User: The target is NapD, the NapA signal peptide-binding chaperone from Planctomycetia, and the binder is a nanobody, numbered sequentially.

Target sequence: MPISGLVVTFQSSVAEHADSIDQIADLPEVEVGESAGSKLAIVVDSATKRRDQEIWNAVYQLPGVIDLAVAMVAFDEDAETKP

Starting nanobody: QVQLQESGGGLVQAGGSLRLSCTVSGRTEGFSLDGWFRQAAGKGREFVAAMSVASGRTYHTDSVKGRFTISKDSAKNTMYLQMNSLKPEDTAVYYCAHIYLYFDDGELIFEFNWGQGTQVTVSS

Backbone model:
């Protein structure tokens, strides 16, 4: 599966959701990035489409998560910008 | 400012190997990746491999898995792309990149910083 950058949105500040964030960080395909307010950046690299769907479902079901959105797939959109 | 300098490109026979190097300085604080992209003649630039700066996790596009390995020597501020079992379709200009991910006004921004590129040519 292509590497993806996602944004997890919590119902309140990320600081209030440490248990859910710890569960996200424990997923072997997921690296946790920066946060701001209620939003957390994550990077996902799944071996199969089925595993990718399992990760999406697992993250979306965590307490406090209200949205999960794709910000970038395979870095392709920004890769076309060249100096 | 982030500065990137590639080296190690050249001409190699199919089945051969090359190691690309990239010196990276002036990295931004926060979450970022160092990586490699390539652009074949007449095509768009495509992702090859990346390494998370803090965690050291590596990411590879499917077409290079098992053949290319990204690594780094932190003492030398140098990132490497070891390219084995090269094929003519790997022919491209290879760019190293630093990718900074941060939030601006609630939006996740991907800021790319590029080197000047190094040519890799794989002859059949």
């Amino acid at each position: 599966m292509p590497i993806s950058g996602l944004v997890v949105t919590f119902q309140s500040s990320v600081a209030e959701h440490a248990d859910s964030i710890d569960q996200i960080a424990d997923l072997p395909e997921v690296e946790v990035g920066e946060s701001a307010g209620s939003k957390l950046a994550i990077v996902v690299d799944s071996a199969t489409k089925r595993r990718d769907q399992e990760i999406w479902n697992a993250v979306y079901q965590l307490p406090g998560v209200i949205d999960l959105a794709v910000a970038m797939v395979a870095f392709d959109e920004d890769a076309e910008t060249k100096p | 400012q982030v500065q990137l300098q590639e080296s190690g490109g050249g001409l190699v026979q199919a089945g051969g190997s090359l190691r690309l190097s990239c010196t990276v300085s002036g990295r931004t604080e926060g979450f970022s990746l160092d990586g490699w992209f390539r652009q074949a003649a007449g095509k768009g630039r495509e992702f090859v491999a990346a390494m998370s700066v803090a965690s050291g996790r590596t990411y590879h596009t499917d077409s290079v898995k098992g053949r290319f390995t990204i690594s780094k020597d932190s003492a030398k501020n140098t990132m490497y792309l070891q390219m084995n079992s090269l094929k003519p379709e790997d022919t491209a200009v290879y760019y190293c990149a630093h990718i900074y991910l941060y939030f601006d006004d609630g939006e996740l921004i991907f800021e790319f910083n590029w080197g000047q590129g190094t040519q890799v040519t794989v002859s059949s």

All structures and outcomes here come from computation, and none is confirmed by experiment. What does F103Y in the nanobody's CDR3 do?

Reply: It is expected to reduce affinity sharply. The binder's Phe103 lies against the target's Val7, Leu40 and Ala41, along with Glu34, Ser35, Ala36 and Lys39. With tyrosine, the model cannot place the nanobody reliably. The added hydroxyl may lack room or a hydrogen-bond partner in this partly nonpolar site.

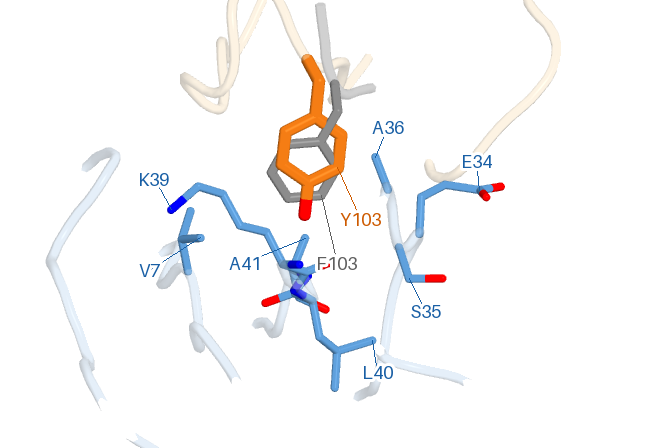
F103Y near the target's Val7, Leu40 and Ala41, with the old side chain gray, the new one orange and target residues blue. These views use one predicted model apiece and draw its polar contacts as dashes; some don't hold up in repeat predictions, and the text doesn't count them.

User: What about S55I in CDR2?

Reply: Computed binding goes down. The binder's Ser55 makes a hydrogen bond to the target's Glu31. Isoleucine still touches that glutamate but has no hydroxyl to offer, which probably explains the loss.

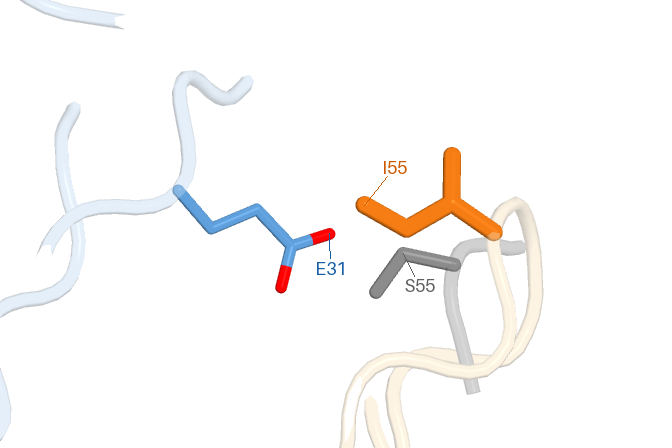
S55I beside the target's Glu31.

User: How does the F103L mutant fare?

Reply: By the model, it is far less likely to bind. No dependable complex emerges to compare with phenylalanine's contacts. Leucine is also hydrophobic, so that property alone seems insufficient: the site by the target's Val7 and Ala41 may need a broad, flat ring.

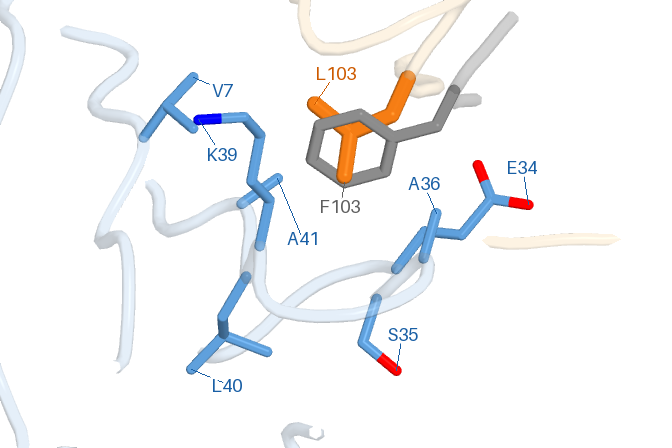
F103L with the target's Val7, Ala36, Leu40 and Ala41.

User: And L108K, further along CDR3?

Reply: The predicted effect is strongly negative. The binder's Leu108 rests on the target's Val7, Ala41 and Ala71, all nonpolar. The lysine mutant has no well-defined binding position, plausibly because this patch offers nothing to compensate a charge removed from water.

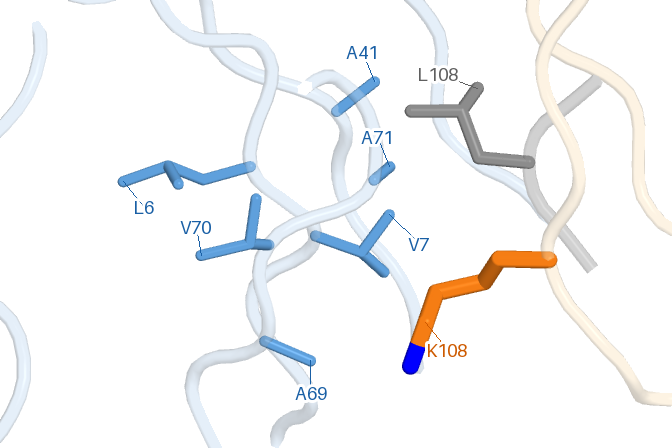
L108K with the target's Val7, Ala41 and Ala71.

User: What happens with F31H in CDR1?

Reply: Computed binding drops steeply. The binder's Phe31 covers the target's Glu31, Gly33, Glu34 and Val43, and forms a backbone hydrogen bond with Glu34. With histidine the docking becomes uncertain. A smaller, more polar ring is probably a poor cover for the strand surface at Gly33 and the neighboring valine.

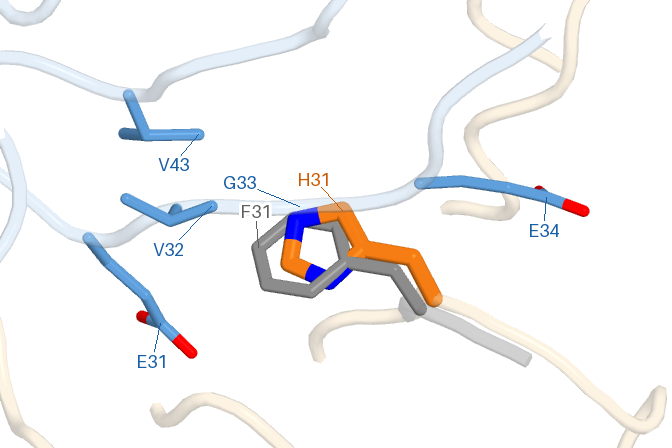
F31H near the target's Glu31, Gly33, Glu34 and Val43.

User: What does the F110I swap in CDR3 do?

Reply: This swap is expected to reduce affinity. The binder's Phe110 touches the target's Ala71, Met72 and Phe75. Isoleucine keeps Ala71 and Met72 but no longer reaches Phe75, suggesting that a link to that part of the target's loop matters.

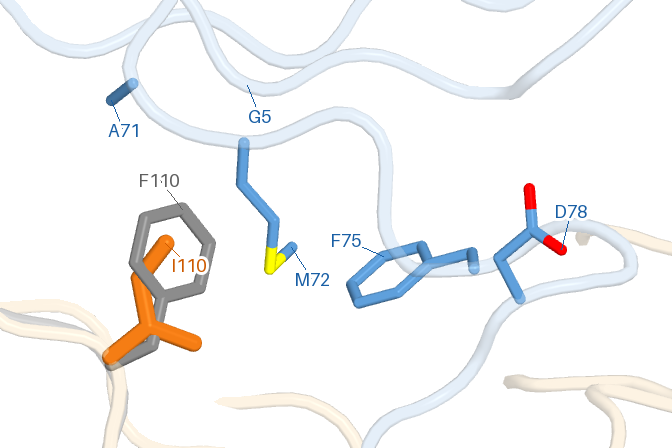
F110I with the target's Ala71, Met72 and Phe75.

User: How about L101D, also in CDR3?

Reply: The predicted effect is negative. The binder's Leu101 only grazes the target's Glu34 and Val43, but aspartate puts a negative charge close to Glu34, where repulsion is likely. Elsewhere, the binder's Leu33 gains contact with the target's Phe75, while its Ile99, Phe103 and Phe110 lose Phe75, Leu40 and Ala71, respectively. Even a peripheral position can apparently unsettle the loop.

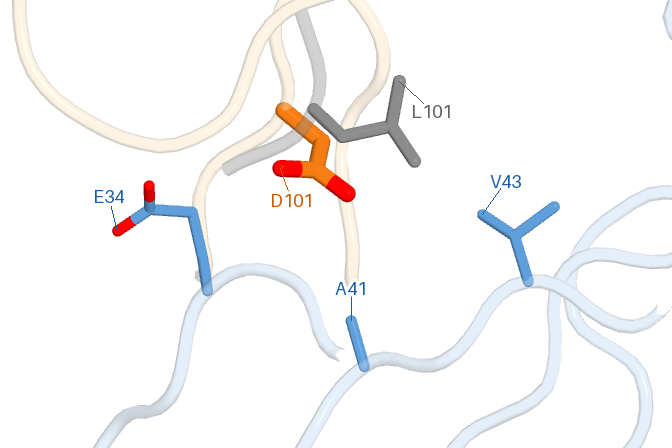
L101D near the target's Glu34, Ala41 and Val43.

User: What comes of S55K?

Reply: The model makes this mutant much less likely to bind. Lysine might seem a natural partner for the target's Glu31, yet it only lies against it, with no salt bridge to replace serine's hydrogen bond. Like isoleucine, it suggests that a small hydroxyl fits best here, though the contacts do not explain why lysine fares worse.

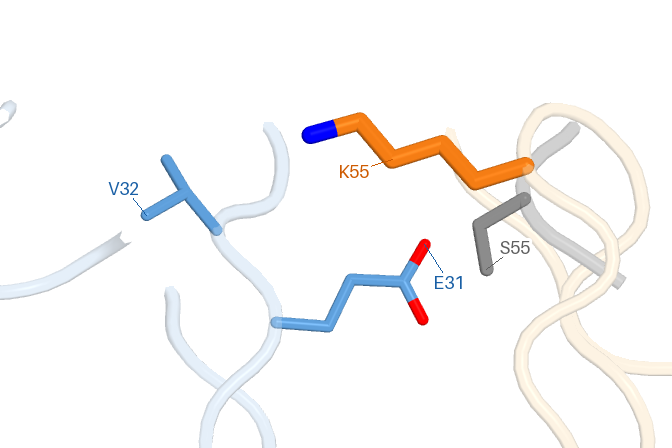
S55K beside the target's Glu31 and Val32.

User: And the F31A mutant?

Reply: A large loss of affinity is predicted, and the model settles on no clear complex. Alanine removes the ring that covered the target's Gly33 and Val43. It could in principle keep the backbone hydrogen bond, as could histidine, so both results point to the large nonpolar side chain itself.

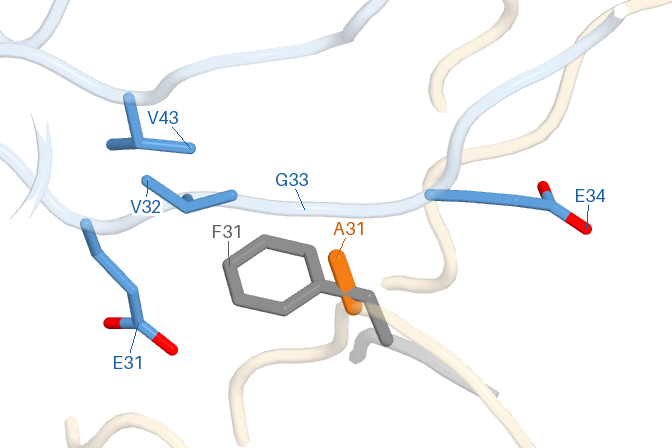
F31A with the target's Glu31, Gly33, Glu34 and Val43.

User: What does F112L in CDR3 do?

Reply: Computed binding falls a long way. The binder's Phe112 meets the target's Met72, Phe75 and Asp78, whereas leucine holds no consistent contact. The binder's Phe110 also loses Phe75. The ring probably both reaches the target's loop and supports the packing beside it.

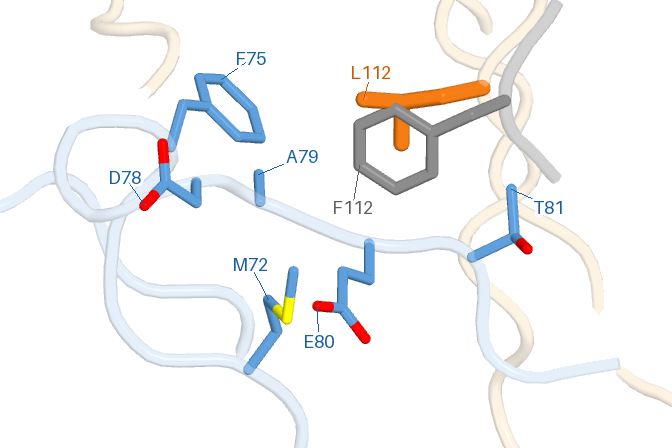
F112L near the target's Met72, Phe75 and Asp78.

User: How does F110Q turn out?

Reply: It is expected to enhance affinity, and this mutant becomes the working design. Glutamine gives up phenylalanine's contact with the target's Ala71, keeps Met72, adds Ala74 and hydrogen-bonds to the backbone of Phe75. Its amide seems to secure the loop in a way isoleucine cannot.

Nearby, the binder's Leu33 and Tyr59 gain contact with the target's Phe75, and framework Arg45 forms a salt bridge with the target's Glu77, although the binder's Phe112 loses Met72. The benefit may be spread across this rearrangement.

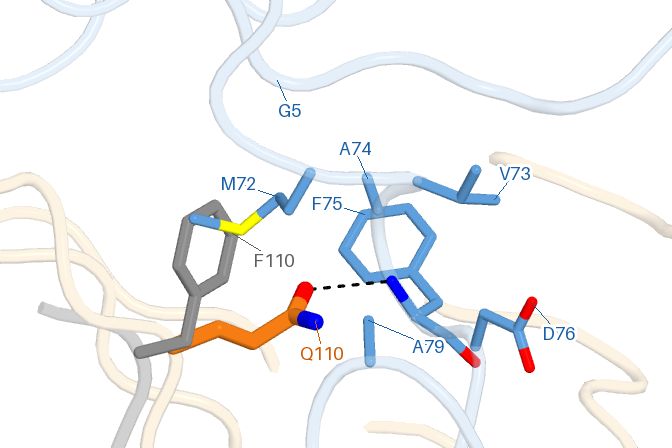
F110Q with the target's Met72, Val73, Ala74 and Phe75.

User: With Gln110 in place, what does Y59L in CDR2 do?

Reply: The predicted effect is large and negative. The binder's Tyr59 sets its ring against the target's Ile3, Val43, Asp45 and Phe75, and hydrogen-bonds to Glu31. The leucine mutant cannot be positioned with confidence. It lacks both ring and hydroxyl, so this swap cannot tell us which matters more.

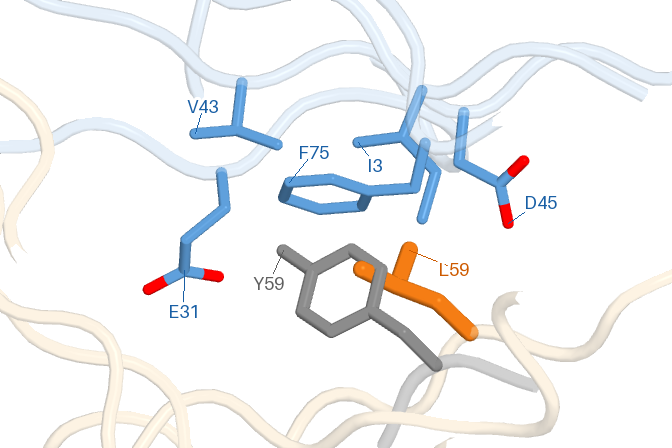
Y59L with the target's Ile3, Glu31, Val43, Asp45 and Phe75.

User: And S52D, in the same loop?

Reply: That mutant is far less likely to bind, by the model, which finds no trustworthy arrangement for it. The binder's Ser52 is another hydrogen-bond partner of the target's Glu31. Aspartate would replace a donor with a negative charge facing that carboxylate, a likely source of repulsion.

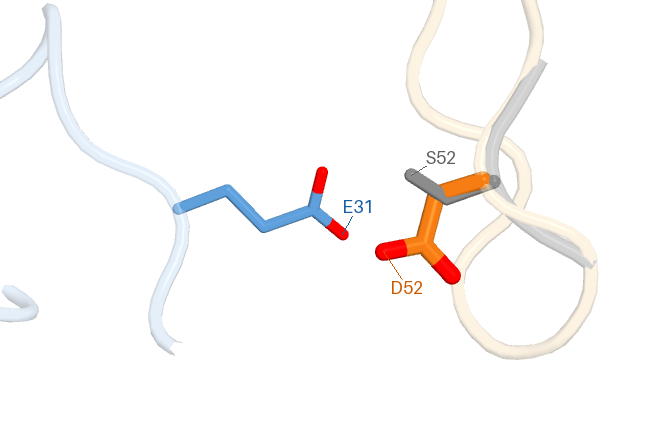
S52D laid onto the earlier design's pose, beside the target's Glu31.

User: What about Q110P?

Reply: Computed binding goes down relative to the working design. Proline keeps the target's Met72 but loses Ala74 and the hydrogen bond to Phe75's backbone. The binder's Arg45 also loses its salt bridge to Glu77, its Tyr59 leaves Phe75, and its Gly106 loses a backbone hydrogen bond to Lys39. Proline has no donor and restricts the backbone, and either could contribute.

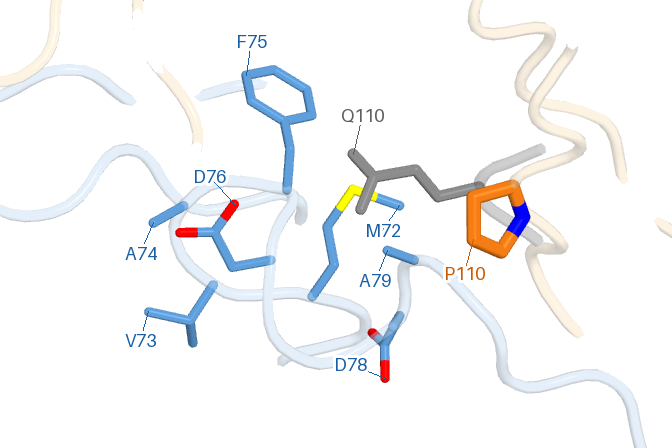
Q110P near the target's Met72, Ala74 and Phe75.

User: What does F103Y do now that the working design carries Gln110?

Reply: It is again expected to reduce affinity greatly. Phenylalanine still occupies the site by the target's Val7, Leu40 and Ala41, and tyrosine again leaves the complex unresolved. The apparent intolerance of a hydroxyl holds in both backgrounds.

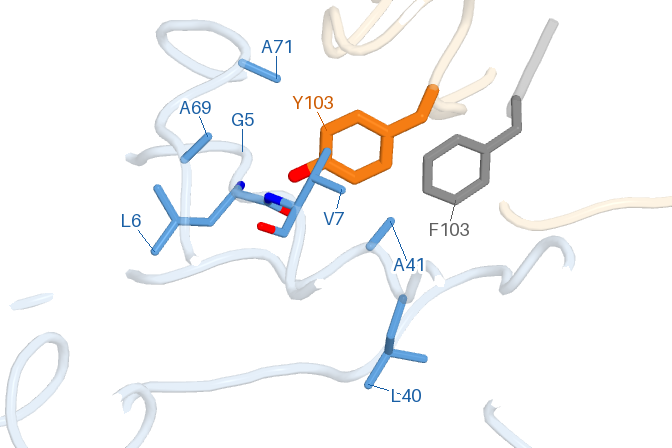
F103Y laid onto the earlier design's pose, near the target's Gly5, Leu6, Val7, Leu40 and Ala41.

User: And F103A?

Reply: Computed binding plunges, with no reliable docking. A methyl group cannot span the surface that phenylalanine covers, from the target's Val7 to Ser35 and Ala36. Together with leucine and tyrosine, this suggests a site closely matched to an unsubstituted aromatic ring.

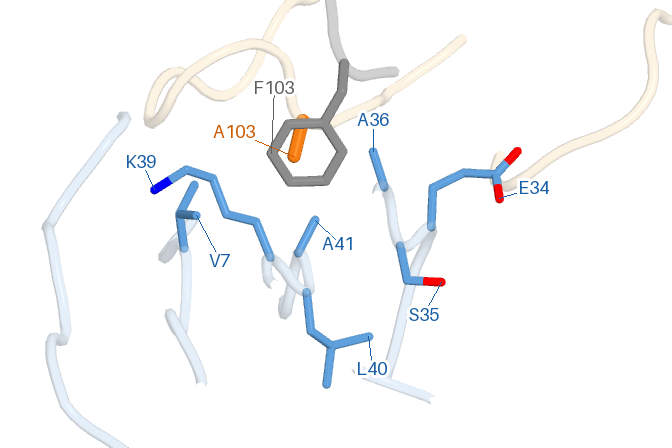
F103A with the target's Val7, Ser35, Ala36 and Ala41.

User: How does the L108V mutant do?

Reply: The predicted effect is strongly negative. In the working design, the binder's Leu108 touches the target's Met72 as well as Val7, Ala41 and Ala71. With valine, the nanobody's placement is uncertain. Valine is nonpolar but shorter and branched nearer the backbone, so this patch seems to need leucine's reach as well as the hydrophobic character that lysine lacks.

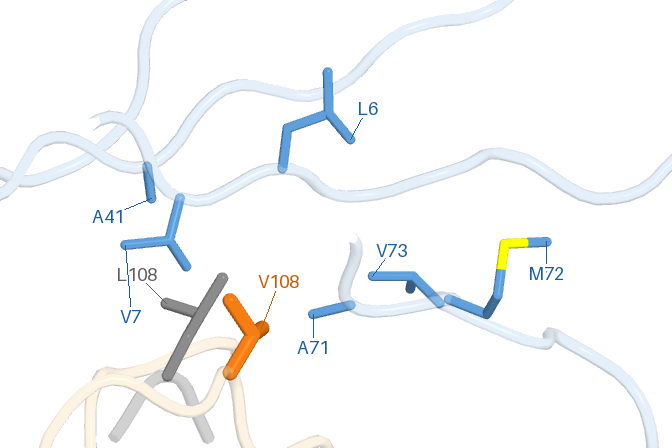
L108V with the target's Val7, Ala41, Ala71 and Met72.

User: What happens with L33F in CDR1?

Reply: Computed binding goes up, so the swap joins F110Q in the working design. At binder position 33, both leucine and phenylalanine touch the target's Phe75, and after the swap the binder's Ala50 touches it too. The larger ring probably completes a snugger hydrophobic pocket around that target side chain.

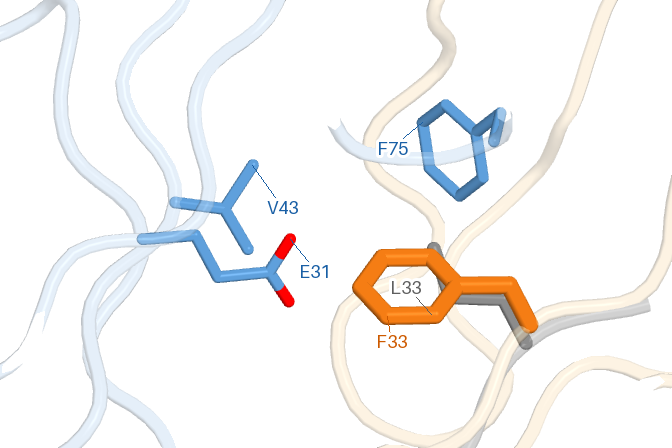
L33F near the target's Glu31, Val43 and Phe75.

User: And F112Q on that design?

Reply: This mutant is less likely to bind, by the model, so Phe112 stays. The binder's ring now lies along the target's Phe75, Asp76 and Glu77. Glutamine trades those contacts for a hydrogen bond to Asp76's backbone. The binder's Leu101 gains the target's Met72, but its Arg45 loses the salt bridge to Glu77. As with leucine, giving up the broad ring seems costly, and the new bond does not appear to repay it.

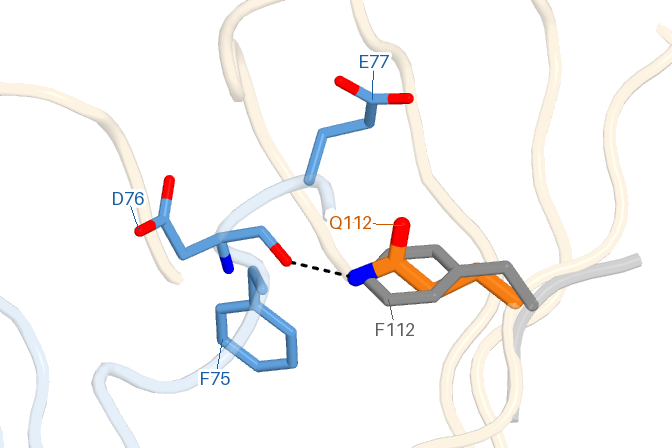
F112Q with the target's Phe75, Asp76 and Glu77.

User: Which design comes out best overall?

Reply: The nanobody carrying F110Q and L33F. It is predicted to bind far better than the starting design, and its interface is modelled with confidence.

Its sequence: QVQLQESGGGLVQAGGSLRLSCTVSGRTEGFSFDGWFRQAAGKGREFVAAMSVASGRTYHTDSVKGRFTISKDSAKNTMYLQMNSLKPEDTAVYYCAHIYLYFDDGELIQEFNWGQGTQVTVSS

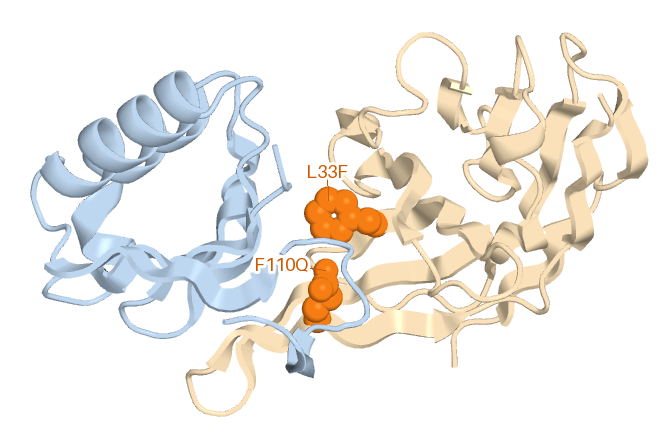
The final complex, with the target pale blue, the binder pale orange and the side chains changed by F110Q and L33F as orange spheres.

User: What does this target want from a binder?

Reply: The predictions favor nonpolar side chains of the right shape on the target's strands: the binder's Phe103 by Val7, Leu40 and Ala41, its Leu108 by Val7, Ala71 and Met72, and its Phe31 over Gly33 and Val43. Even conservative swaps there bring large predicted losses.

Around the target's Glu31, they favor hydrogen-bond donors: small serines at binder positions 52 and 55, and Tyr59, whose ring also reaches the target's Ile3 and Phe75.

They also favor enclosing the target's Phe75 with the binder's Phe33, Phe112 and Tyr59, alongside Phe37, Phe47, Ala50 and Ile99, whose roles are not tested by swaps. Position 110 does best with glutamine, which in the final model hydrogen-bonds to the backbone of the target's Val73 and Phe75, while the binder's Arg45 pairs with Glu77.

The predictions argue against acidic residues facing the target's Glu31 or Glu34, bulky replacements at binder position 55, a charge or shorter chain at 108, proline or isoleucine at 110, a hydroxyl on the ring at 103, and giving up the rings at 31, 59, 103 or 112.